# Interface mutations in a minibinder against a tRNA-binding protein

The target is a tRNA-binding protein from the Bacteroidota/Chlorobiota group.

Target sequence: MDFTAYPLRVGTVAEAEVADGALRLVVDLGGGDRRTTTAHITERYTPEAVIGRQVAVVLDPPGAVQGEVVVLAAVSPEYGAVLLRPDADVPDGTAIV

Starting binder sequence: SLEGKEEAKLVIEVEELDEPDDWSVTIYIDGEEVDSFDAEDMSREAVILGAALLQIILLNVLYNMYGVLVVESELRVKFKGEN

The two are predicted to dock like this:
Amino acid sequence: MDFTAYPLRVGTVAEAEVADGALRLVVDLGGGDRRTTTAHITERYTPEAVIGRQVAVVLDPPGAVQGEVVVLAAVSPEYGAVLLRPDADVPDGTAIV
Amino acid sequence: SLEGKEEAKLVIEVEELDEPDDWSVTIYIDGEEVDSFDAEDMSREAVILGAALLQIILLNVLYNMYGVLVVESELRVKFKGEN
């Protein structure tokens, strides 16, 4: 496993639904590349609030099902998870370096 | 297994192998090995940076994907020739 090659990208949440106390998301990375993830973010986000939002993701992270991503968040027991996003809109799939 | 966990202790252990710049990487959750792999052709500096990145990624995977809050995290590095 090459643990130094974790692609970070910006994507847009294209779909979201509640599943098992979390949100199941589809993240659009542009060029027809759509990835799925589960995100334990229901304390702050409904599906309606997250659809259309840009997020920062890591592609194919360790411990994920093939093709999934993980969304990046600031996390605290006091306030839960707050999603990270670019300061301004960028094209989906833009690398975070 | 993460089934039923709400919190965890994460340890990433990086150990230099006999071949120079080759490493063994082992991931423990609550003292149980959950993954291991080799990393090749990495300087000590590169493997430490890579392990720190992996730590950040795993914190996010555990919480965001699995609902498991990491309450303690440790990076252990073992260089060849240290006694």
């Amino acid at each position: 496993m090459d643990f130094t090659a974790y692609p970070l990208r910006v994507g847009t949440v294209a779909e979201a639904e509640v599943a098992d106390g979390a949100l199941r998301l589809v993240v659009d990375l542009g060029g027809g590349d759509r990835r799925t993830t589960t995100a334990h973010i229901t304390e702050r986000y409904t599906p309606e609030a997250v659809i259309g939002r840009q997020v920062a993701v890591v592609l194919d992270p360790p411990g994920a099902v093939q093709g999934e991503v993980v969304v990046l968040a600031a996390v605290s027991p006091e306030y839960g998870a707050v999603l990270l996003r670019p300061d301004a809109d960028v094209p989906d799939g833009t690398a975070i370096v | 297994s993460l089934e039923g966990k709400e919190e965890a202790k994460l340890v990433i252990e990086v150990e230099e192998l006999d071949e120079p710049d080759d490493w063994s990487v082992t991931i423990y959750i609550d003292g149980e090995e959950v993954d291991s792999f080799d990393a090749e052709d990495m300087s000590r500096e590169a493997v430490i940076l890579g392990a720190a990145l992996l730590q950040i990624i795993l914190l996010n995977v555990l919480y965001n994907m699995y609902g498991v809050l990491v309450v303690e995290s440790e990076l252990r590095v073992k260089f060849k020739g240290e006694n």

All structures are computed models of the binder with its target, and all outcomes are predictions drawn from them rather than measurements.

## The binder helix and its flanks

The first variant introduces Asp35→Glu + Phe37→Met + Tyr63→Phe + Gly67→Tyr into the binder. On the third strand, Asp35 has no stable contact and Phe37 lies against target Met1 and Phe3. Tyr63, on the helix, rests on target Val75 and Ala81, and the backbone of loop residue Gly67 hydrogen-bonds to target His40.

Predicted affinity is essentially unchanged, so the starting design remains the current lead. Glu35 stays clear of the target, Met37 keeps only target Phe3, and Phe63 keeps only target Val75. Tyr67 replaces the hydrogen bond with packing against His40, while binder Asn64 loses its packing against target Val71. These changes may be individually minor or may offset one another.

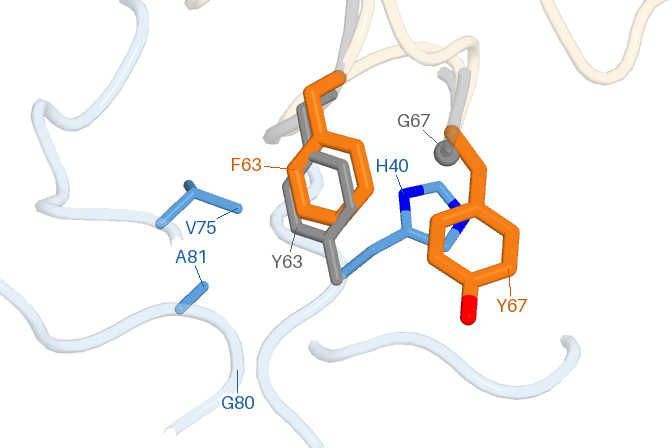
Binder Tyr63→Phe + Gly67→Tyr near target His40, Val75 and Ala81, with old side chains in gray, new ones in orange and target residues in blue. Dashes in these pictures mark polar contacts in a single prediction; only those that persist from model to model count as bonds in the text.

Ala46→Leu enlarges a helix residue that only grazes target Thr4. The variant is equivalent by the score and is not kept. Leu46 finds no consistent partner, although binder Leu2 now meets target Pro77. The added nonpolar bulk probably lies too far toward the edge of the interface to be buried.

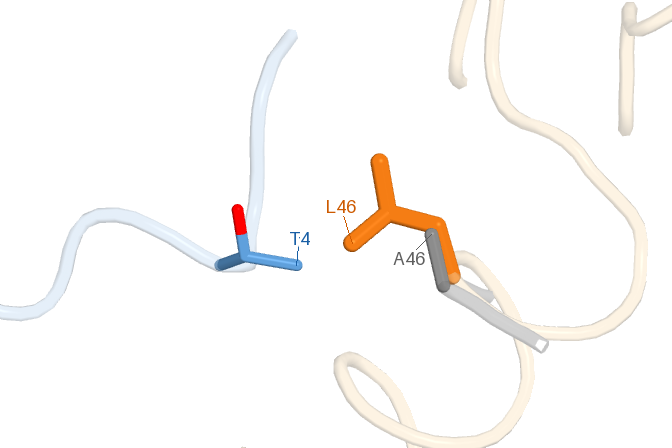
Binder Ala46→Leu beside target Thr4.

Val61→Phe + Asn64→Gly + Met65→Arg + Tyr66→Phe alters the C-terminal end of the helix. Val61 contacts target Pro61 and Val70, and Asn64 hydrogen-bonds with target His40 and Val71. Met65 lies across target Ala64, Glu68 and Val70, while Tyr66 bonds to the backbone of target Gly63.

The combination is expected to reduce affinity greatly and is dropped. The binder cannot be placed reliably, so its new contacts are unknown. Crowding at position 61, a helix-weakening glycine at 64 and a new charge at 65 are all plausible causes.

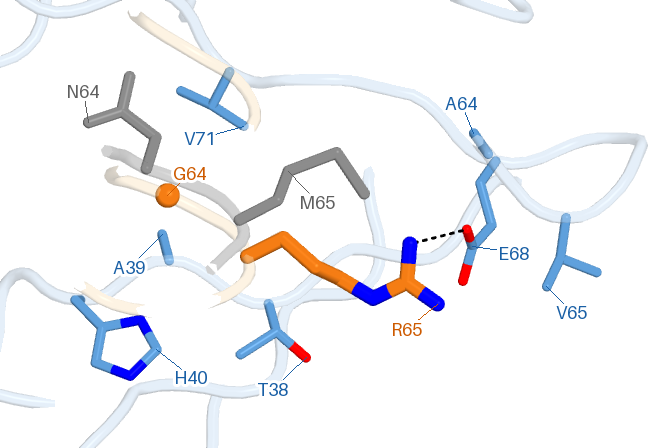
Binder Asn64→Gly + Met65→Arg near target His40, Ala64, Glu68 and Val71.

## The face toward target Phe3, Tyr6 and Pro62

Leu53→Ala shortens a helix side chain that leans on target Tyr6. Binding is predicted to stay about the same, and the current lead keeps leucine. Alanine no longer makes the contact, which suggests that this particular interaction with Tyr6 contributes little.

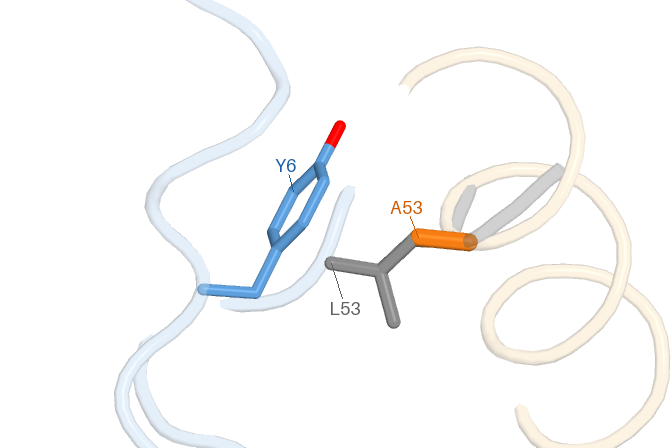
Binder Leu53→Ala beside target Tyr6.

The next variant is Ala51→Val + Leu53→Val + Leu58→Asp + Gly67→Ser. The three original helix residues touch target Phe3, Tyr6 and Pro62, respectively, and Gly67 makes its backbone bond to target His40.

This design is predicted to bind far more weakly and is set aside. Its modeled placement is too uncertain for contacts to be read. Asp58 is a reasonable suspect, since a carboxylate facing a proline ring would shed water without gaining a polar partner. The two β-branched valines could also destabilize the helix.

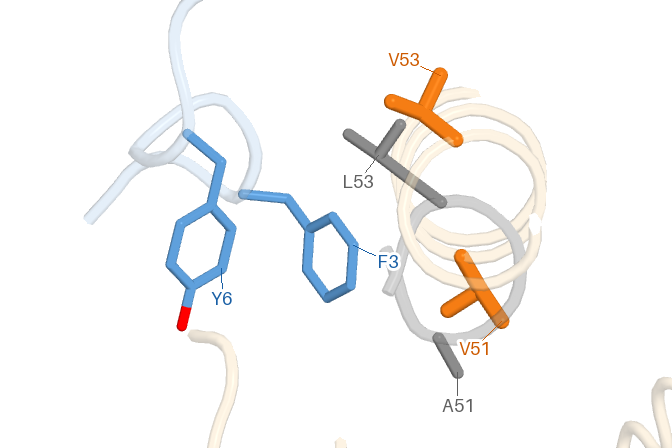
Binder Ala51→Val + Leu53→Val with target Phe3 and Tyr6.

## The helix along the target strands

Asn64→Asp exchanges an amide for a carboxylate of nearly the same shape. Asn64 hydrogen-bonds through its backbone to target His40, and it both touches target Val71 and bonds to that residue's backbone.

By the score, the variant is far inferior, and it is not carried forward. No dependable arrangement of the complex emerges. Aspartate lacks the hydrogen-bond donor of the asparagine side chain and adds a charge that the site probably cannot compensate.

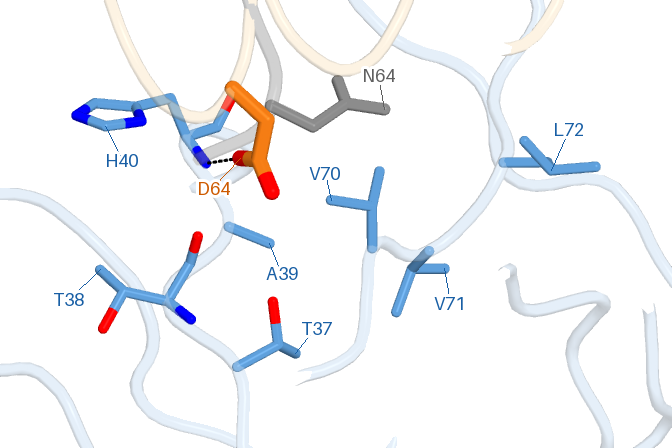
Binder Asn64→Asp among target Ala39, His40, Val70 and Val71.

Phe37→Val + Val47→Ala + Ile57→Val + Leu58→Phe shrinks three nonpolar side chains and enlarges a fourth. Phe37 and helix residue Val47 both meet target Phe3, with Phe37 also reaching Met1. Further along the helix, Ile57 contacts target Tyr6, Val58 and Pro62, and Leu58 shares that proline.

Weaker binding is predicted, so the starting design stays in place. The model leaves the binder's position unresolved. The smaller residues may leave gaps around the target's aromatic rings, or Phe58 may fit poorly, but the variant cannot separate these effects.

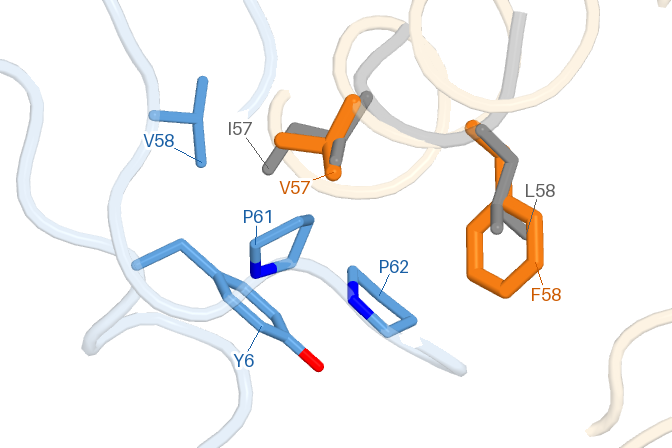
Binder Ile57→Val + Leu58→Phe near target Tyr6, Val58, Pro61 and Pro62.

Asn64→Met puts a flexible, nonpolar side chain in place of the asparagine that bonds with target His40 and Val71. The mutation is expected to enhance affinity, and this variant becomes the current lead.

Met64 keeps the backbone-to-backbone bond with His40, gives up the bond to Val71, and nestles among target Ile41, Val70, Val71 and Ala73. Elsewhere, binder Leu54 gains target Pro62 and binder Ile57 loses target Val58. The site appears to be a hydrophobic pocket where burial is worth more than the amide's hydrogen bond, which would also account for the aspartate result.

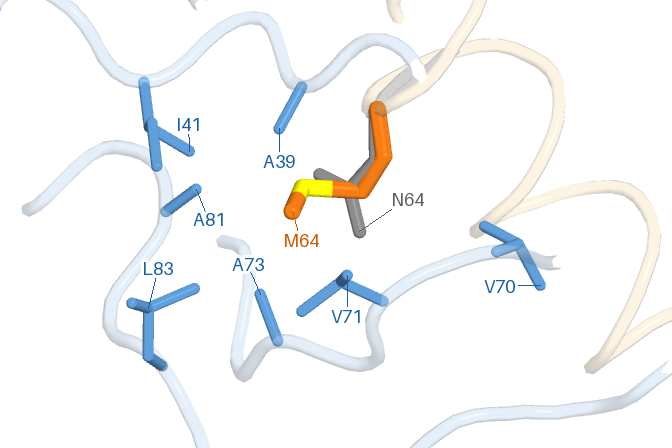
Binder Asn64→Met among target Ile41, Val70, Val71 and Ala73.

Met64→Arg replaces the methionine lying among target Ile41, Val70, Val71 and Ala73 with another long, flexible residue. The variant is predicted to bind much more weakly, and Met64 is retained. The complex cannot be modeled with confidence, but burying a guanidinium group among nonpolar residues is likely to be costly. Charges of both signs fare badly here.

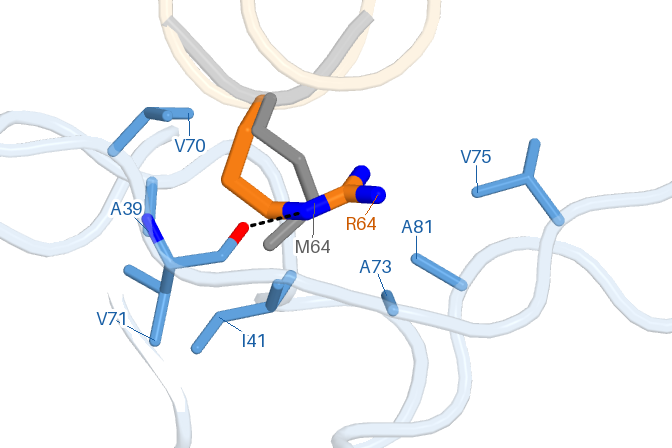
Binder Met64→Arg with target Ile41, Val70, Val71 and Ala73.

Asn60→Gln adds a methylene to a helix residue that contacts target Leu72 and hydrogen-bonds to the backbone of target Ala73. The result is superior by the score, so Gln60 joins Met64 in the current lead.

Glutamine makes the same interactions, and binder Tyr66 ceases to pack against target Gly63, so the contacts do not explain the gain. The longer side chain may reach the target backbone with less strain.

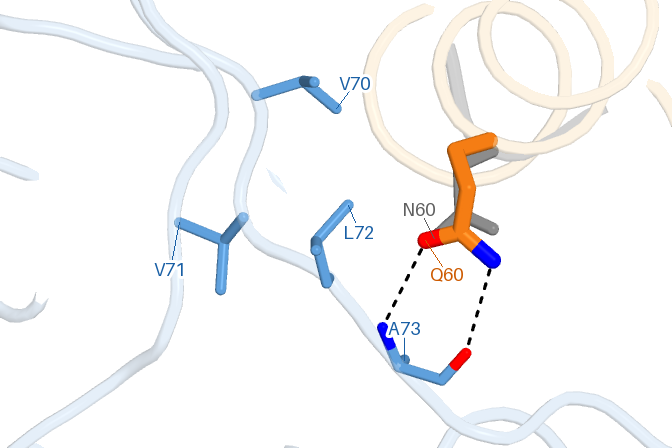
Binder Asn60→Gln beside target Val70, Val71, Leu72 and Ala73.

## Contacts with the target loops

Leu69→Trp places a large aromatic ring in the loop after the helix, where leucine only brushes target Val75. No appreciable change in affinity is expected, and Leu69 stays. Trp69 lies against target Val75 and Pro77, and binder Tyr66 regains its packing with target Gly63. These peripheral contacts may be too exposed to add much.

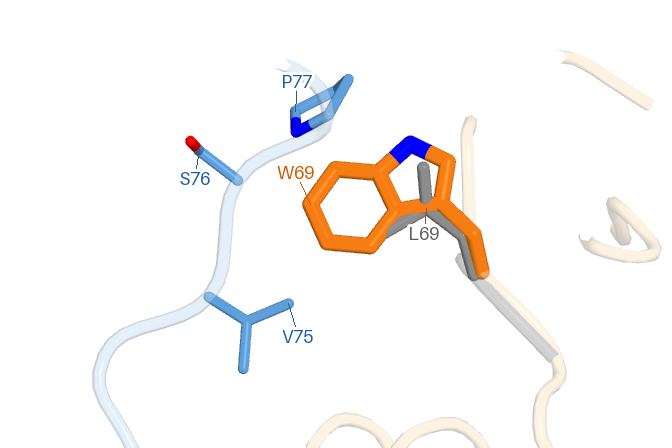
Binder Leu69→Trp near target Val75, Ser76 and Pro77.

Ala51→Gly + Leu54→Phe + Tyr63→Gln + Tyr66→Phe spans much of the helix. In the current lead, Ala51 skims target Phe3 and Leu54 contacts target Phe3 and Pro62. Tyr63 covers target Val75 and Ala81, and Tyr66 bonds to the backbone of target Gly63.

The variant is predicted to bind more tightly, and all four mutations are carried forward. Phe54 bridges target Phe3, Tyr6 and Pro62, while Gln63 keeps only target Val75. Gly51 lightly touches target Phe3 and Thr4, and Phe66, without the hydrogen bond, lightly touches target His40 and Gly63. Binder Asp38 gains a backbone bond with target Met1, and Met64 loses target Val70. Aromatic packing by Phe54 could explain the gain, but no variant isolates it.

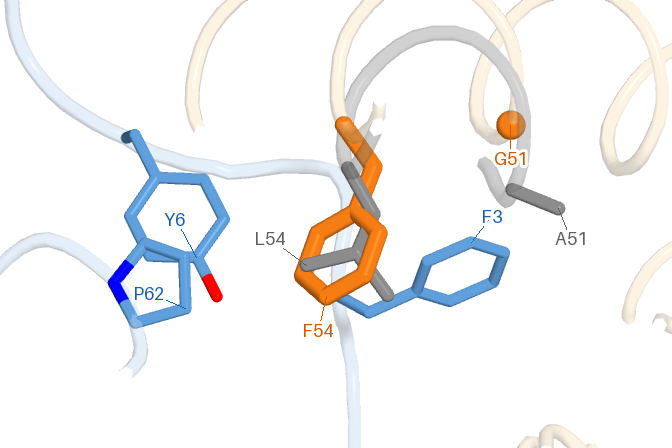
Binder Leu54→Phe + Ala51→Gly with target Phe3, Tyr6 and Pro62.

Val61→Ile adds one carbon to the helix residue seated against target Pro61 and Val70. This is expected to reduce affinity, so valine is kept. Ile61 touches target Pro61 and Pro62 but no longer Val70, and binder Met65 loses target Ala64 and Glu68. The space seems closely fitted, so that even a small enlargement disturbs the packing of the next helical turn.

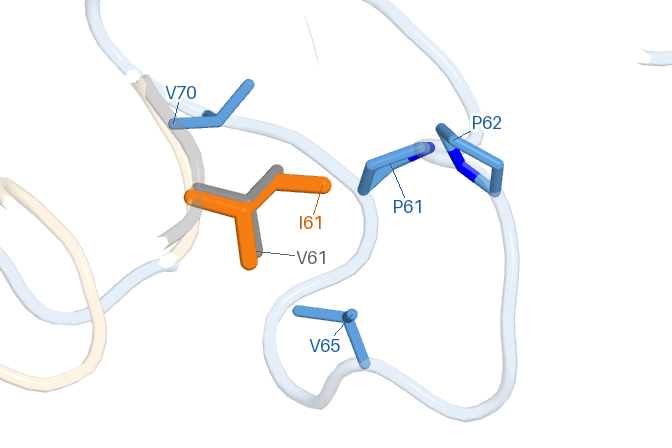
Binder Val61→Ile among target Pro61, Pro62, Val65 and Val70.

Phe66→Leu removes a ring at the end of the helix that makes only glancing contact with target His40 and Gly63. The two designs are comparable by the score, and the current lead is unchanged. Leu66 still grazes His40, while binder Val47 loses target Phe3. The ring at position 66 appears to be dispensable.

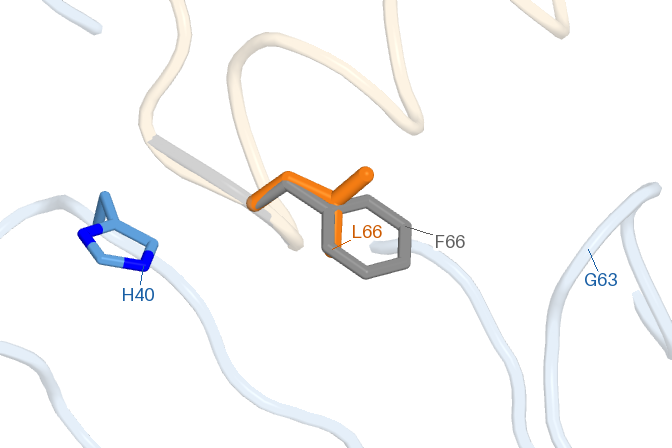
Binder Phe66→Leu near target His40 and Gly63.

## The target segment from Leu72 to Val75

Gln60→Arg puts a longer, charged side chain where glutamine contacts target Leu72 and bonds to the Ala73 backbone. Much weaker binding is predicted, and Gln60 is retained. Arg60 loses both interactions and merely skirts target Val70. Binder Leu53 picks up target Tyr6, and Val47 loses target Phe3. Since both amides tried here make the backbone bond, the site probably needs a neutral polar group of limited length.

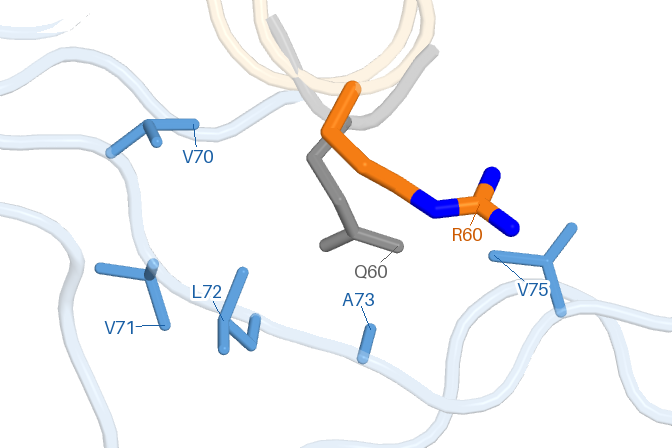
Binder Gln60→Arg beside target Val70, Leu72 and Ala73.

Asp35→Glu + Gly51→Ala + Gln60→Asn + Gln63→Tyr combines a strand mutation with three returns to starting residues. Asp35 has no lasting contact, and Gly51 grazes target Phe3 and Thr4. Gln60 engages target Leu72 and Ala73, and Gln63 rests on target Val75.

The variant is inferior by the score and is not adopted. Glu35 remains free, and Asn60 keeps the same partners as glutamine. Ala51 settles against target Phe3, Tyr63 adds target Ala81 and Met64 regains target Val70, while binder Met65 loses a backbone bond to target His40. The decline despite added packing agrees with the earlier preference for glutamine at position 60, although the other mutations may contribute.

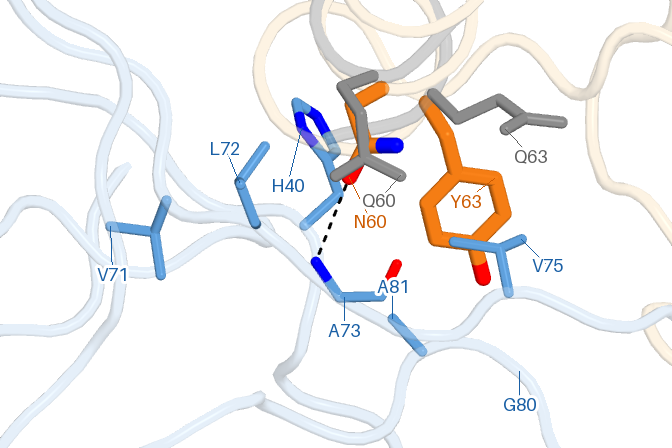
Binder Gln60→Asn + Gln63→Tyr near target Leu72, Ala73, Val75 and Ala81.

## The whole interface

The best design carries Ala51→Gly + Leu54→Phe + Asn60→Gln + Tyr63→Gln + Asn64→Met + Tyr66→Phe. It is predicted to bind far more tightly than the starting design, and its interface is modeled with confidence.

Final binder sequence: SLEGKEEAKLVIEVEELDEPDDWSVTIYIDGEEVDSFDAEDMSREAVILGGALFQIILLQVLQMMFGVLVVESELRVKFKGEN

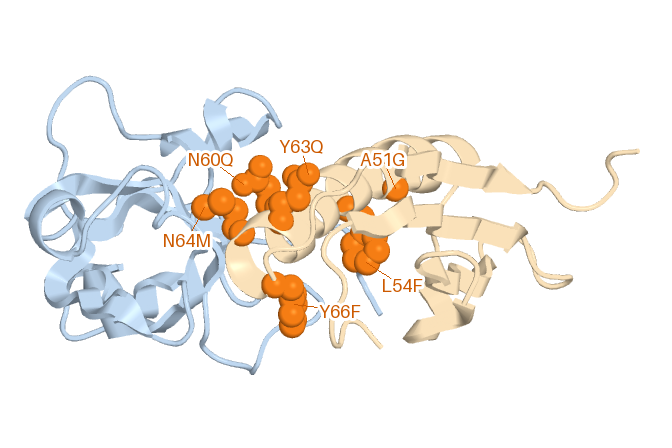
The final complex, with the target in pale blue, the binder in pale orange and the side chains that differ from the start as orange spheres.

The predictions favor a largely nonpolar binder surface secured by hydrogen bonds to the target backbone. Single mutations give the clearest guidance at three helix positions. Position 64 favors methionine, which fills the pocket of target Ile41, Val71 and Ala73 while its backbone bonds to His40. Position 60 favors a neutral amide directed at the backbone of target Ala73, with glutamine ahead of asparagine. Position 61 favors valine over the larger isoleucine against target Pro61 and Val70.

A second patch surrounds target Phe3, Tyr6 and Pro62. Here the predictions favor aromatic and aliphatic binder residues such as Phe37, Val47, Phe54, Ile57 and Leu58, although this evidence comes only from combined mutations.

The changes to avoid, by these predictions, are a charge at position 64, arginine at 60 and extra bulk at 61, and less certainly a charge at 58 or smaller side chains at 37, 47 and 57. The mutations tried alone at binder positions 46, 53, 66 and 69 make little predicted difference, which suggests that a close fit at the central sites matters more than extra contact at the rim.